Variants of a helical minibinder against LigA

The starting design was a 63-residue minibinder that lay with its first helix against a helical surface of LigA, from Nocardioidaceae. The target sequence used here may represent just one domain of that protein. All structures and effects on binding were computed, and none was measured.

Target sequence: MALKRLRGEVIKKVRSAAEAEESRAIIEELRAITDRQRVRIGDLERELARVSPQVAALEARLETLRDTVERGNIATTAAAGGDVDTAAIWAEIQRQQEQVRARITAAMRFEERLRRLEDGNRVG

Starting design: MSFRELYIKLVFIQAYVIKLLFGGADPEDREIFRRARRQFRRGDYREAERLLDEFRRRVRRRA

A model of the two together, with the target as the first chain:
């Protein structure tokens, strides 16, 4: 009688079903991770598009400050409590730079975290 | 343009404003700034940042 063979076939089917379910769960987890990474990459791309003009605007303000200093010869007297307009321009540039710098620093940390995840996922 | 490049540009902006307001009287400070710019153009952003940090630190000590 094939009773032992029938029991062996049932055990194989239960093991194969468990392996298939585990494989499906792993694939679904990887898809979820990939989808989250795609969303985060899109967020980083949008942040880059927003921050790039802010840096360009700061560069333009720096050029204006340089032209003002060279035209007025103000740099040699600014430390002695000179022109209030120069100090105000300086303070505003520093304020805007620190704001944009904080955004860039946060984005770079996310970028690094995503890169580490991609390297780790490639091994698995 | 990358976030790393934008970050280094911000560091250059700050250093350049410091140079404009406090002058580049010390030849060593001017050389450090030129080297930082050269490294940035070559894409060595880590070295450019290190040089700019040294530049800012030196100028601040004299102020």
């Amino acid at each position: 009688m094939a009773l032992k063979r029938l029991r062996g076939e049932v055990i194989k089917k239960v093991r194969s079903a468990a392996e298939a379910e585990e494989s499906r769960a792993i694939i679904e987890e990887l898809r979820a991770i990939t989808d989250r990474q795609r969303v985060r990459i899109g967020d980083l791309e949008r942040e880059l598009a927003r921050v790039s003009p802010q840096v360009a605007a700061l560069e333009a303000r720096l050029e204006t400050l340089r032209d003002t200093v060279e035209r007025g010869n103000i740099a040699t007297t600014a430390a002695a409590g000179g022109d209030v307009d120069t100090a105000a321009i300086w303070a505003e540039i520093q304020r805007q730079q620190e704001q944009v710098r904080a955004r860039i620093t946060a984005a770079m940390r996310f970028e690094e975290r995503l890169r580490r995840l991609e390297d780790g996922n490639r091994v698995g | 343009m990358s976030f790393r490049e934008l970050y280094i540009k911000l560091v250059f902006i700050q250093a350049y404003v410091i140079k404009l307001l406090f002058g580049g009287a010390d030849p060593e400070d001017r050389e450090i700034f030129r080297r930082a710019r050269r490294q940035f153009r070559r894409g060595d952003y880590r070295e450019a940042e290190r040089l700019l940090d040294e530049f800012r630190r030196r100028v601040r000590r004299r102020a």

At one end of the binder's helix, Phe3 nestled among LigA's Leu44, Glu47, Leu48, Ile104 and Ala107, with the binder's Leu6 and Tyr7 on neighbouring surface. Binder residues Leu10 and Ile13 formed the hydrophobic middle of the interface, flanked by a salt bridge from Lys9 to target Glu59. Farther along, the binder's Tyr16 and Leu20 rested against target Arg66, while its Val17 and Leu21 met target Trp90. Every mutation was made in the binder, and each round was compared with the parent sequence, meaning the best design up to that point.

The first round combined I13W and Q14W, and predicted affinity fell sharply. Binder Ile13 had fitted against LigA's Leu58, Glu59 and Leu62, whereas Gln14 only grazed target Gln94 and Gln97. The variant could not be placed reliably on the target. Adjacent tryptophans may simply have been too bulky for the space between the helices.

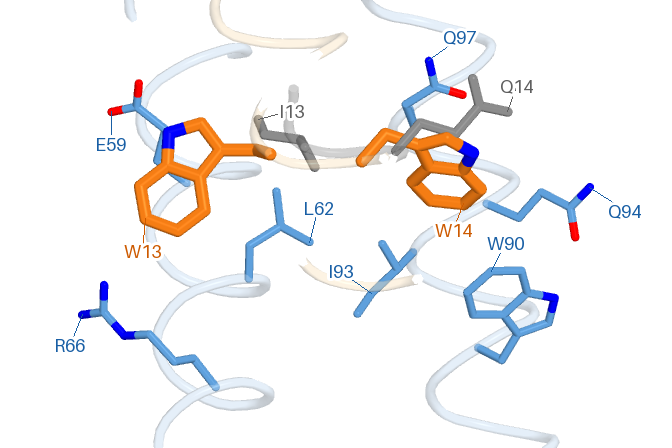
I13W and Q14W near LigA's Glu59, Leu62, Gln94 and Gln97, with old side chains in gray, new ones in orange and target residues in blue. Only one of the repeated predictions is pictured each time, with dashes for its possible hydrogen bonds; the description keeps to bonds found in a majority of the models.

With I13R and V17I, the modelled interaction got weaker. Arginine brought a charge to the spot where isoleucine had covered target Leu58 and Leu62, and V17I added a carbon beside target Trp90. Burying a charge seemed the likelier cost, even with target Glu59 nearby, but there was no dependable structure to check this against.

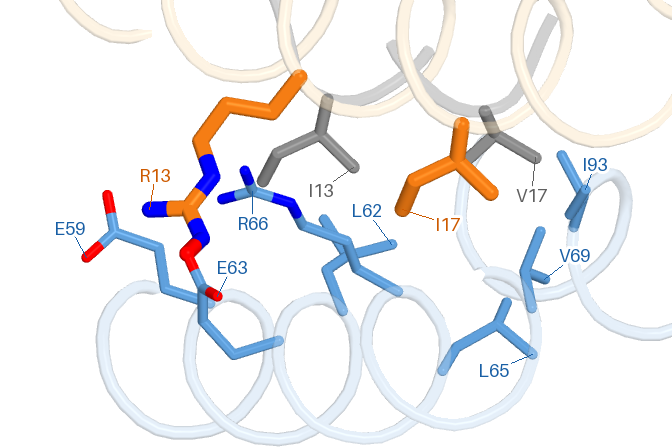
V17I and I13R, shown with target Glu59, Leu62, Leu65 and Ile93.

Pairing I13R with K19Y also lowered predicted affinity. Binder Lys19 had made no consistent contact with LigA, so suspicion again fell on the loss of the hydrophobic side chain at position 13. Arginine was never tried there alone, however, and the binding mode remained uncertain.

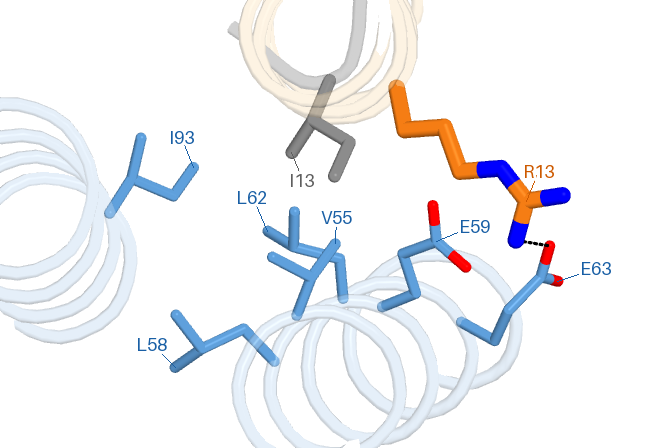
I13R among LigA's Val55, Leu58, Glu59 and Leu62.

Next came F3I and L6F, which left the modelled interaction much weaker. These mutations removed the ring from the pocket between target Leu48 and Ile104 and added one where binder Leu6 had lain against target Ser52 and Val55. No convincing complex emerged, so an underfilled pocket and a crowded neighbouring site were both possible explanations.

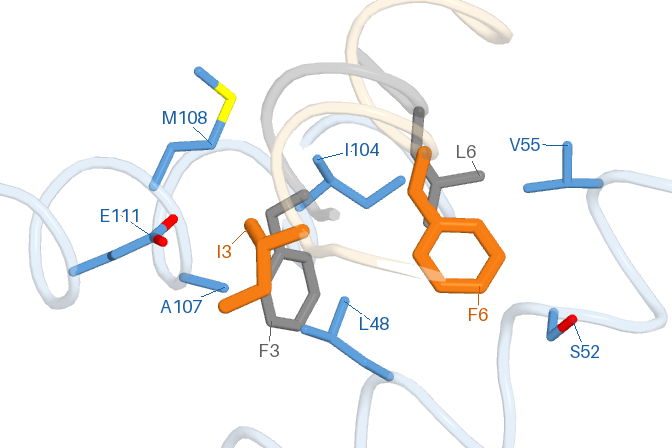
F3I and L6F beside target Leu48, Ser52, Val55 and Ile104.

Predicted affinity fell when F3Y was combined with Q14K. Tyrosine added a hydroxyl to the mostly nonpolar surroundings of binder Phe3, and lysine replaced a neutral amide near target Gln94 and Gln97. Either group could be costly to remove from water without a partner, though the variant's position was too uncertain to tell.

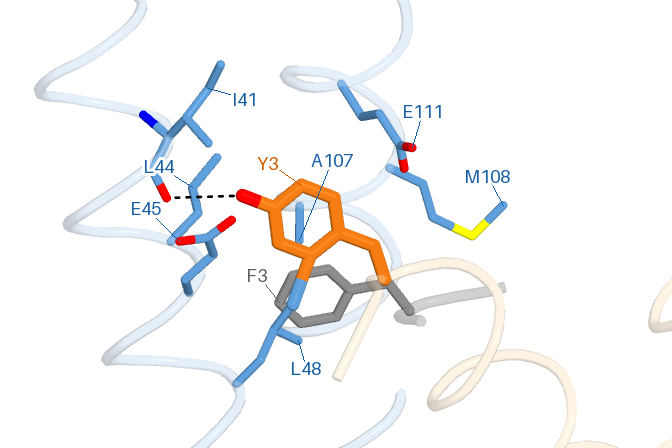
F3Y with LigA's Leu44, Leu48, Ala107 and Met108.

The sixth round, L10H with I18L, weakened the modelled interaction. Binder Leu10 had been surrounded by target Val55, Val100, Arg101 and Ile104, with a backbone hydrogen bond to target Gln97, while Ile18 had no regular partner on LigA. A polar imidazole in that central site was the more plausible cause, although the new contacts could not be established.

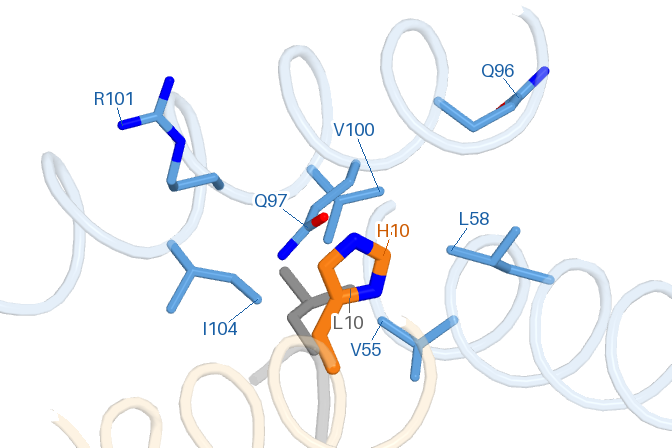
L10H amid target Val55, Gln97, Val100, Arg101 and Ile104.

F3Y and L6F were then made together, and predicted affinity dropped. Both enlarged binder side chains that already touched LigA, the first near target Leu44 and Leu48 and the second at target Ser52 and Val55. The variant had no well-defined placement, but the result suggested little spare room at this end of the helix.

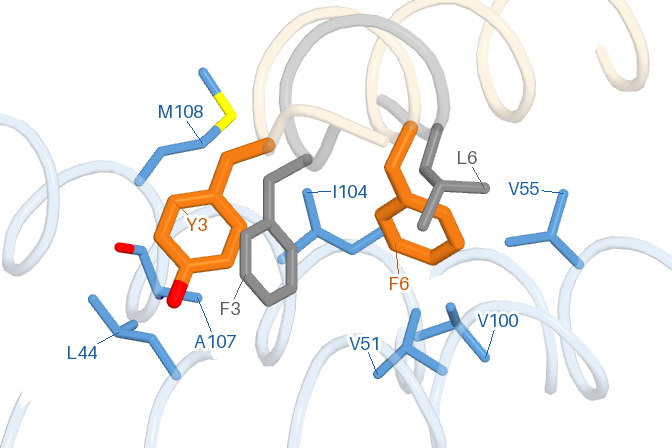
F3Y and L6F laid onto the parent's pose, with target Leu44, Val51, Val55 and Ile104.

A large fall in predicted affinity followed K9N and L20Y. Asparagine, short and neutral, could not reproduce the salt bridge from binder Lys9 to target Glu59, and tyrosine needed more space than the leucine that had leaned on target Arg66. The two effects could not be separated, and no trustworthy arrangement of the chains was found.

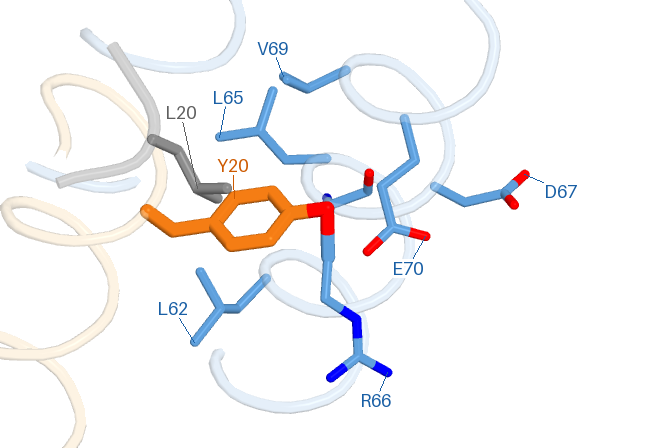
L20Y near LigA's Leu62, Leu65, Arg66 and Val69.

With F3Y and L10V, the modelled interaction again got weaker. Valine is shorter than leucine and less favourable in a helix, so it may have fallen short of target Val100 and Ile104, though the complex was too poorly defined to show this. F3Y had by now accompanied three different mutations with a predicted loss each time, which cast doubt on the hydroxyl without isolating it.

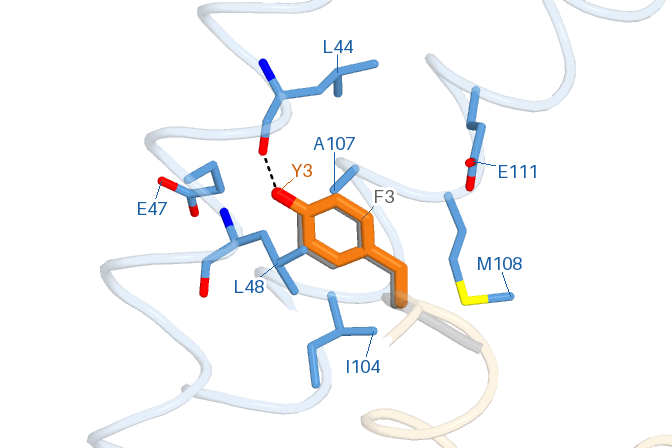
F3Y surrounded by target Leu44, Glu47, Leu48, Ile104 and Ala107.

M1L and Y7M left predicted affinity essentially unchanged. Binder residue 1 only brushed target Leu48 in either form. At position 7, methionine kept the tyrosine's contacts with target Ile104 and Met108 and also reached target Arg101 and Thr105. A flexible nonpolar chain could apparently stand in for the ring, but the extra contacts brought no net gain, and the starting design remained the parent sequence.

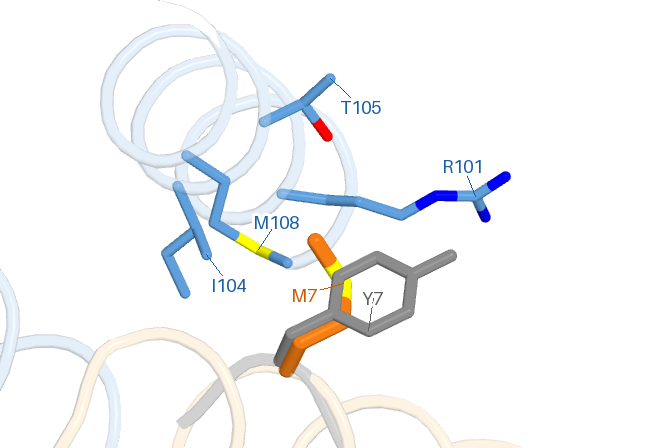
Y7M against LigA's Arg101, Ile104, Thr105 and Met108.

The eleventh round combined V17M and L21Q, and predicted affinity rose sharply. Binder Val17 had touched only target Trp90, whereas the longer methionine extended to target Ile93 and Gln94 as well. Binder Gln21 stayed against the tryptophan as leucine had, and the backbone hydrogen bond between binder Leu10 and target Gln97 disappeared. Fuller coverage by methionine was the natural reading, although a polar residue at the rim may also have helped. This variant became the parent sequence.

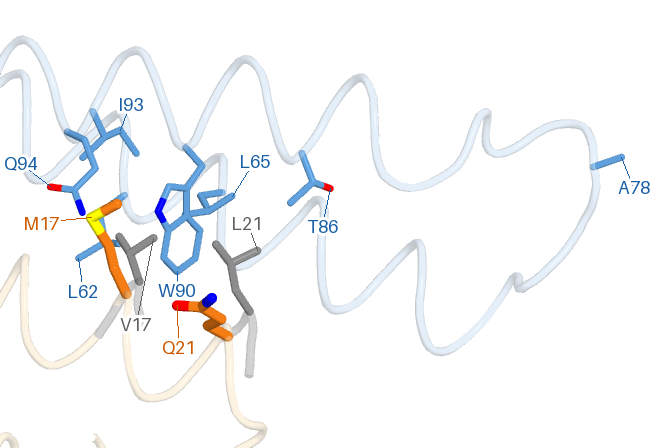
V17M and L21Q beside target Trp90, Ile93 and Gln94.

On that background, I18E and L20E strengthened the modelled interaction. Binder position 18 gave up a glancing contact with target Trp90. Binder Glu20 stayed against that tryptophan, left target Arg66 and formed a hydrogen bond to target Thr76. Elsewhere, binder Gln14 gained a hydrogen bond to target Gln97, and the binder's Tyr16 met the tryptophan as its Gln21 withdrew. Binder Arg56 was also no longer close to target Arg101, which may have eased a repulsion. With changes so widely spread, the gain may have reflected a small resettling of the whole binder. Both mutations were carried forward.

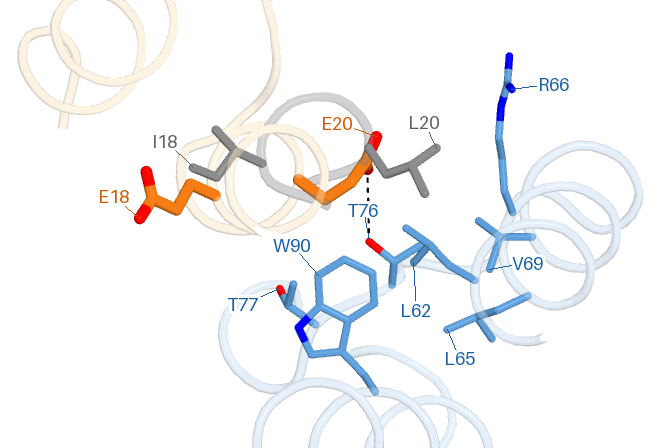
L20E and I18E with LigA's Arg66, Thr76 and Trp90.

F3S with L10W made the modelled interaction far weaker. Serine could cover little of the pocket around binder Phe3, which in this parent included target Met108, while tryptophan was probably too large for the leucine's place between target Val55 and Ile104. With both hydrophobic anchors altered, the binder had no clear seat on LigA.

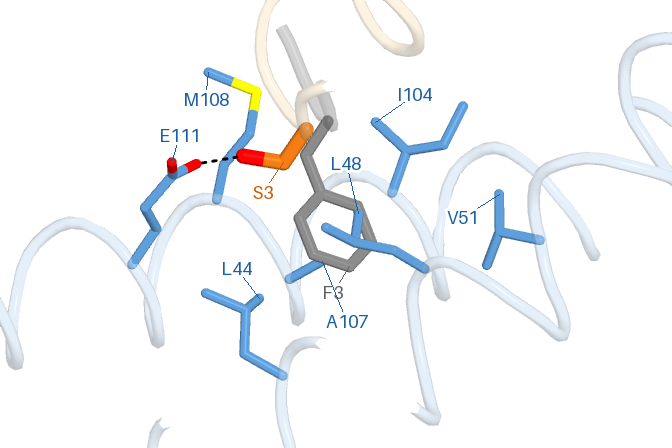
F3S among target Leu44, Leu48, Ile104, Ala107 and Met108.

After K9W and M17Y, predicted affinity fell steeply. The first mutation removed the charge that paired with target Glu59, and the second put a rigid ring where methionine had followed the surface of target Trp90, Ile93 and Gln94. Either could have been responsible, and the variant's own contacts could not be assigned with confidence.

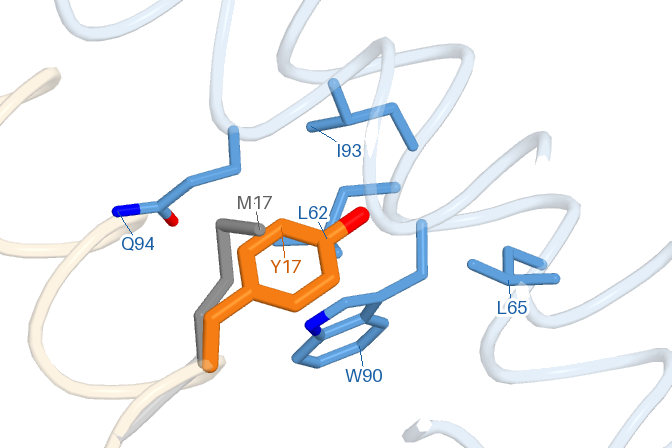
M17Y laid onto the parent's pose, near target Trp90, Ile93 and Gln94.

Predicted affinity rose when K9R was combined with E20L. Binder Arg9 preserved the salt bridge to target Glu59 and the contact with target Val55. The restored Leu20 exchanged glutamate's contacts with target Thr76 and Trp90 for a nonpolar patch formed by target Leu65 and Val69. Around LigA's Trp90, binder Met17 gained a backbone hydrogen bond, Gln21 returned and Tyr16 moved off. Arginine's broad charged group pairs well with a carboxylate, and leucine suits an aliphatic patch, so either mutation may have contributed. Both passed into the parent sequence.

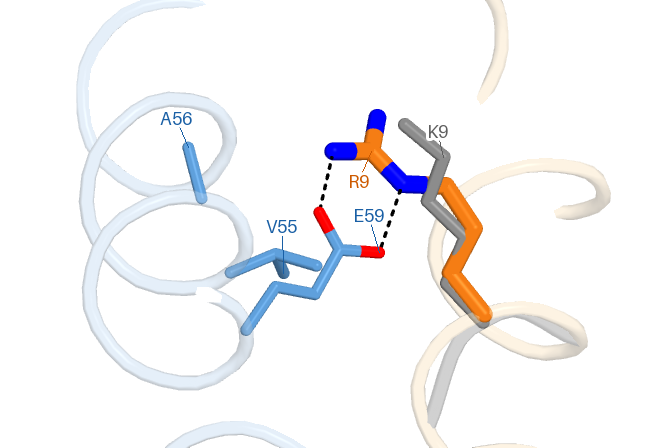
K9R alongside LigA's Val55, Ala56 and Glu59.

The modelled interaction got weaker with F3I and L10T. Binder Ile3 still touched target Leu48, Ile104, Ala107 and Met108, but no longer reached Leu44 or Glu47. Binder Thr10 kept target Arg101 and made a backbone hydrogen bond to target Gln97, while losing LigA's Val55, Val100 and Ile104. The binder's Met1 and Leu6 also parted from target Leu48, and its Ile13 from target Leu58. The smaller side chains seemed to loosen the hydrophobic seam by more than a hydrogen bond could repay.

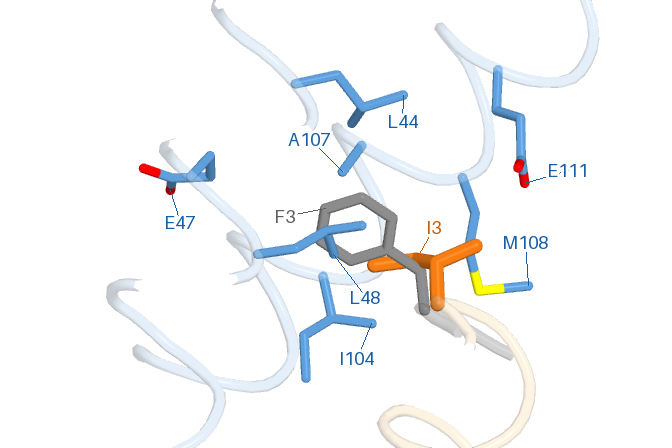
F3I with target Leu44, Glu47, Leu48, Ile104 and Met108.

L6I and M17N brought a large drop in predicted affinity. Isoleucine, which branches closer to the backbone than leucine, lost target Val51 and Val55 while picking up target Ile104. Binder Asn17 still touched target Trp90, but without the backbone hydrogen bond or the reach to target Ile93 and Gln94. Binder Gln14 also lost a hydrogen bond to target Gln94. This was consistent with a need for a long nonpolar chain at position 17, although the altered shape at position 6 could have mattered as much.

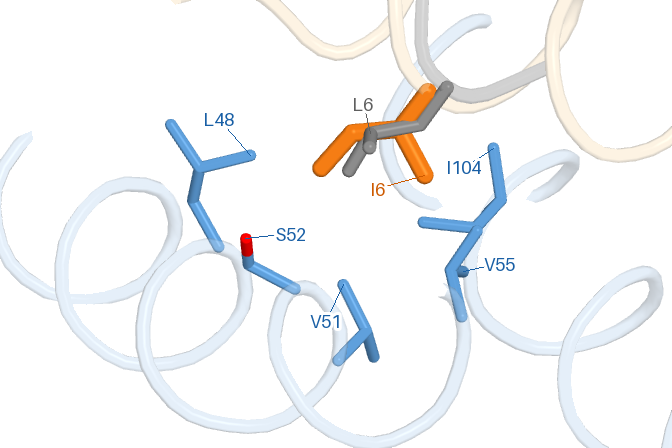
L6I beside LigA's Leu48, Val51, Ser52, Val55 and Ile104.

F3L together with Q21L lowered predicted affinity. Binder Leu3 kept target Leu48, Ala107 and Met108 and gained Glu111, but lost LigA's Leu44, Glu47 and Ile104. Binder Leu21 touched target Thr76 as well as Trp90, and binder Leu20 shifted from target Val69 to Arg66. Binder Met1 left target Leu48, and Met17 lost its backbone hydrogen bond to target Trp90. Leucine probably filled the pocket less completely than phenylalanine, though both ends of the interface had changed. The parent sequence was kept.

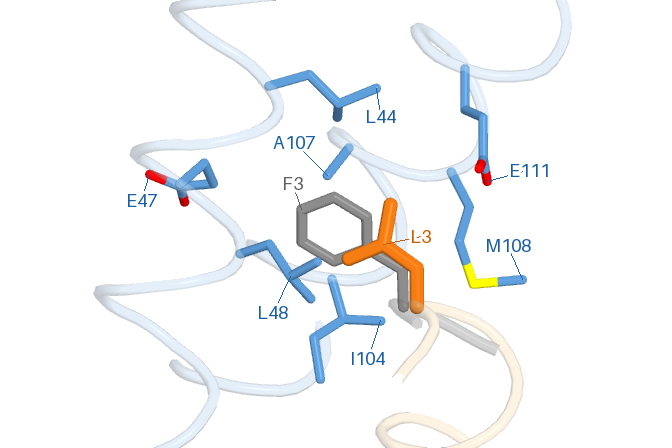
F3L amid target Leu44, Leu48, Ile104, Met108 and Glu111.

The best design overall came from the fifteenth round. It differed from the start by K9R, V17M, I18E and L21Q, with position 20 back at leucine. Its predicted affinity was far higher than that of the starting design, and its interface was modelled with confidence.

Best design: MSFRELYIRLVFIQAYMEKLQFGGADPEDREIFRRARRQFRRGDYREAERLLDEFRRRVRRRA

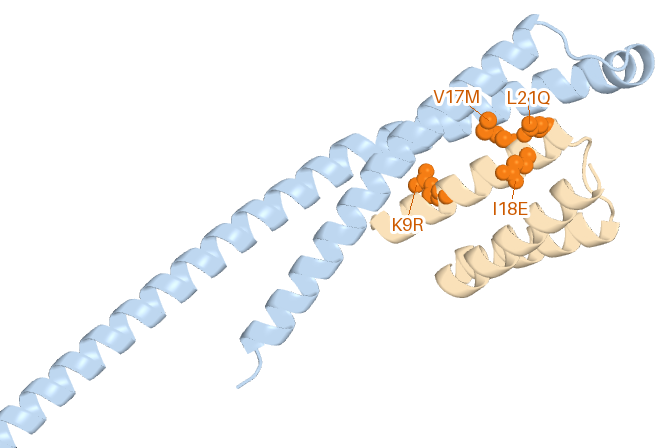
The whole final complex, with LigA in pale blue, the binder in pale orange and the side chains that differ from the start as orange spheres.

Taken together, the predictions favoured a helix with a continuous, closely fitted hydrophobic face, although paired mutations leave each single preference an inference. At binder position 3 they favoured phenylalanine, which spanned the pocket from target Leu44 to Met108. The middle of the face was best served by the binder's Leu6, Leu10 and Ile13, medium-sized aliphatic residues covering LigA's Val51, Val55, Leu58, Leu62, Val100 and Ile104. Binder position 17 did best with a long, flexible methionine against target Trp90 and Ile93, and position 7 appeared to accept either tyrosine or methionine.

Along the edges, the favoured binder had a positive residue at position 9 opposite target Glu59, a glutamine at 14 bonded to target Gln94 and Gln97, and another at 21 beside target Trp90. Its Tyr16, never varied, lay against target Leu62 and Arg66. Leucine and glutamate each featured in a predicted gain at position 20, with leucine in the best design, and glutamate was accommodated at 18, off the interface. The predictions argued against shrinking the ring at position 3 or adding a hydroxyl to it, against giving up the salt bridge, and against placing bulky aromatic, charged or short polar side chains along the aliphatic middle of the binding face.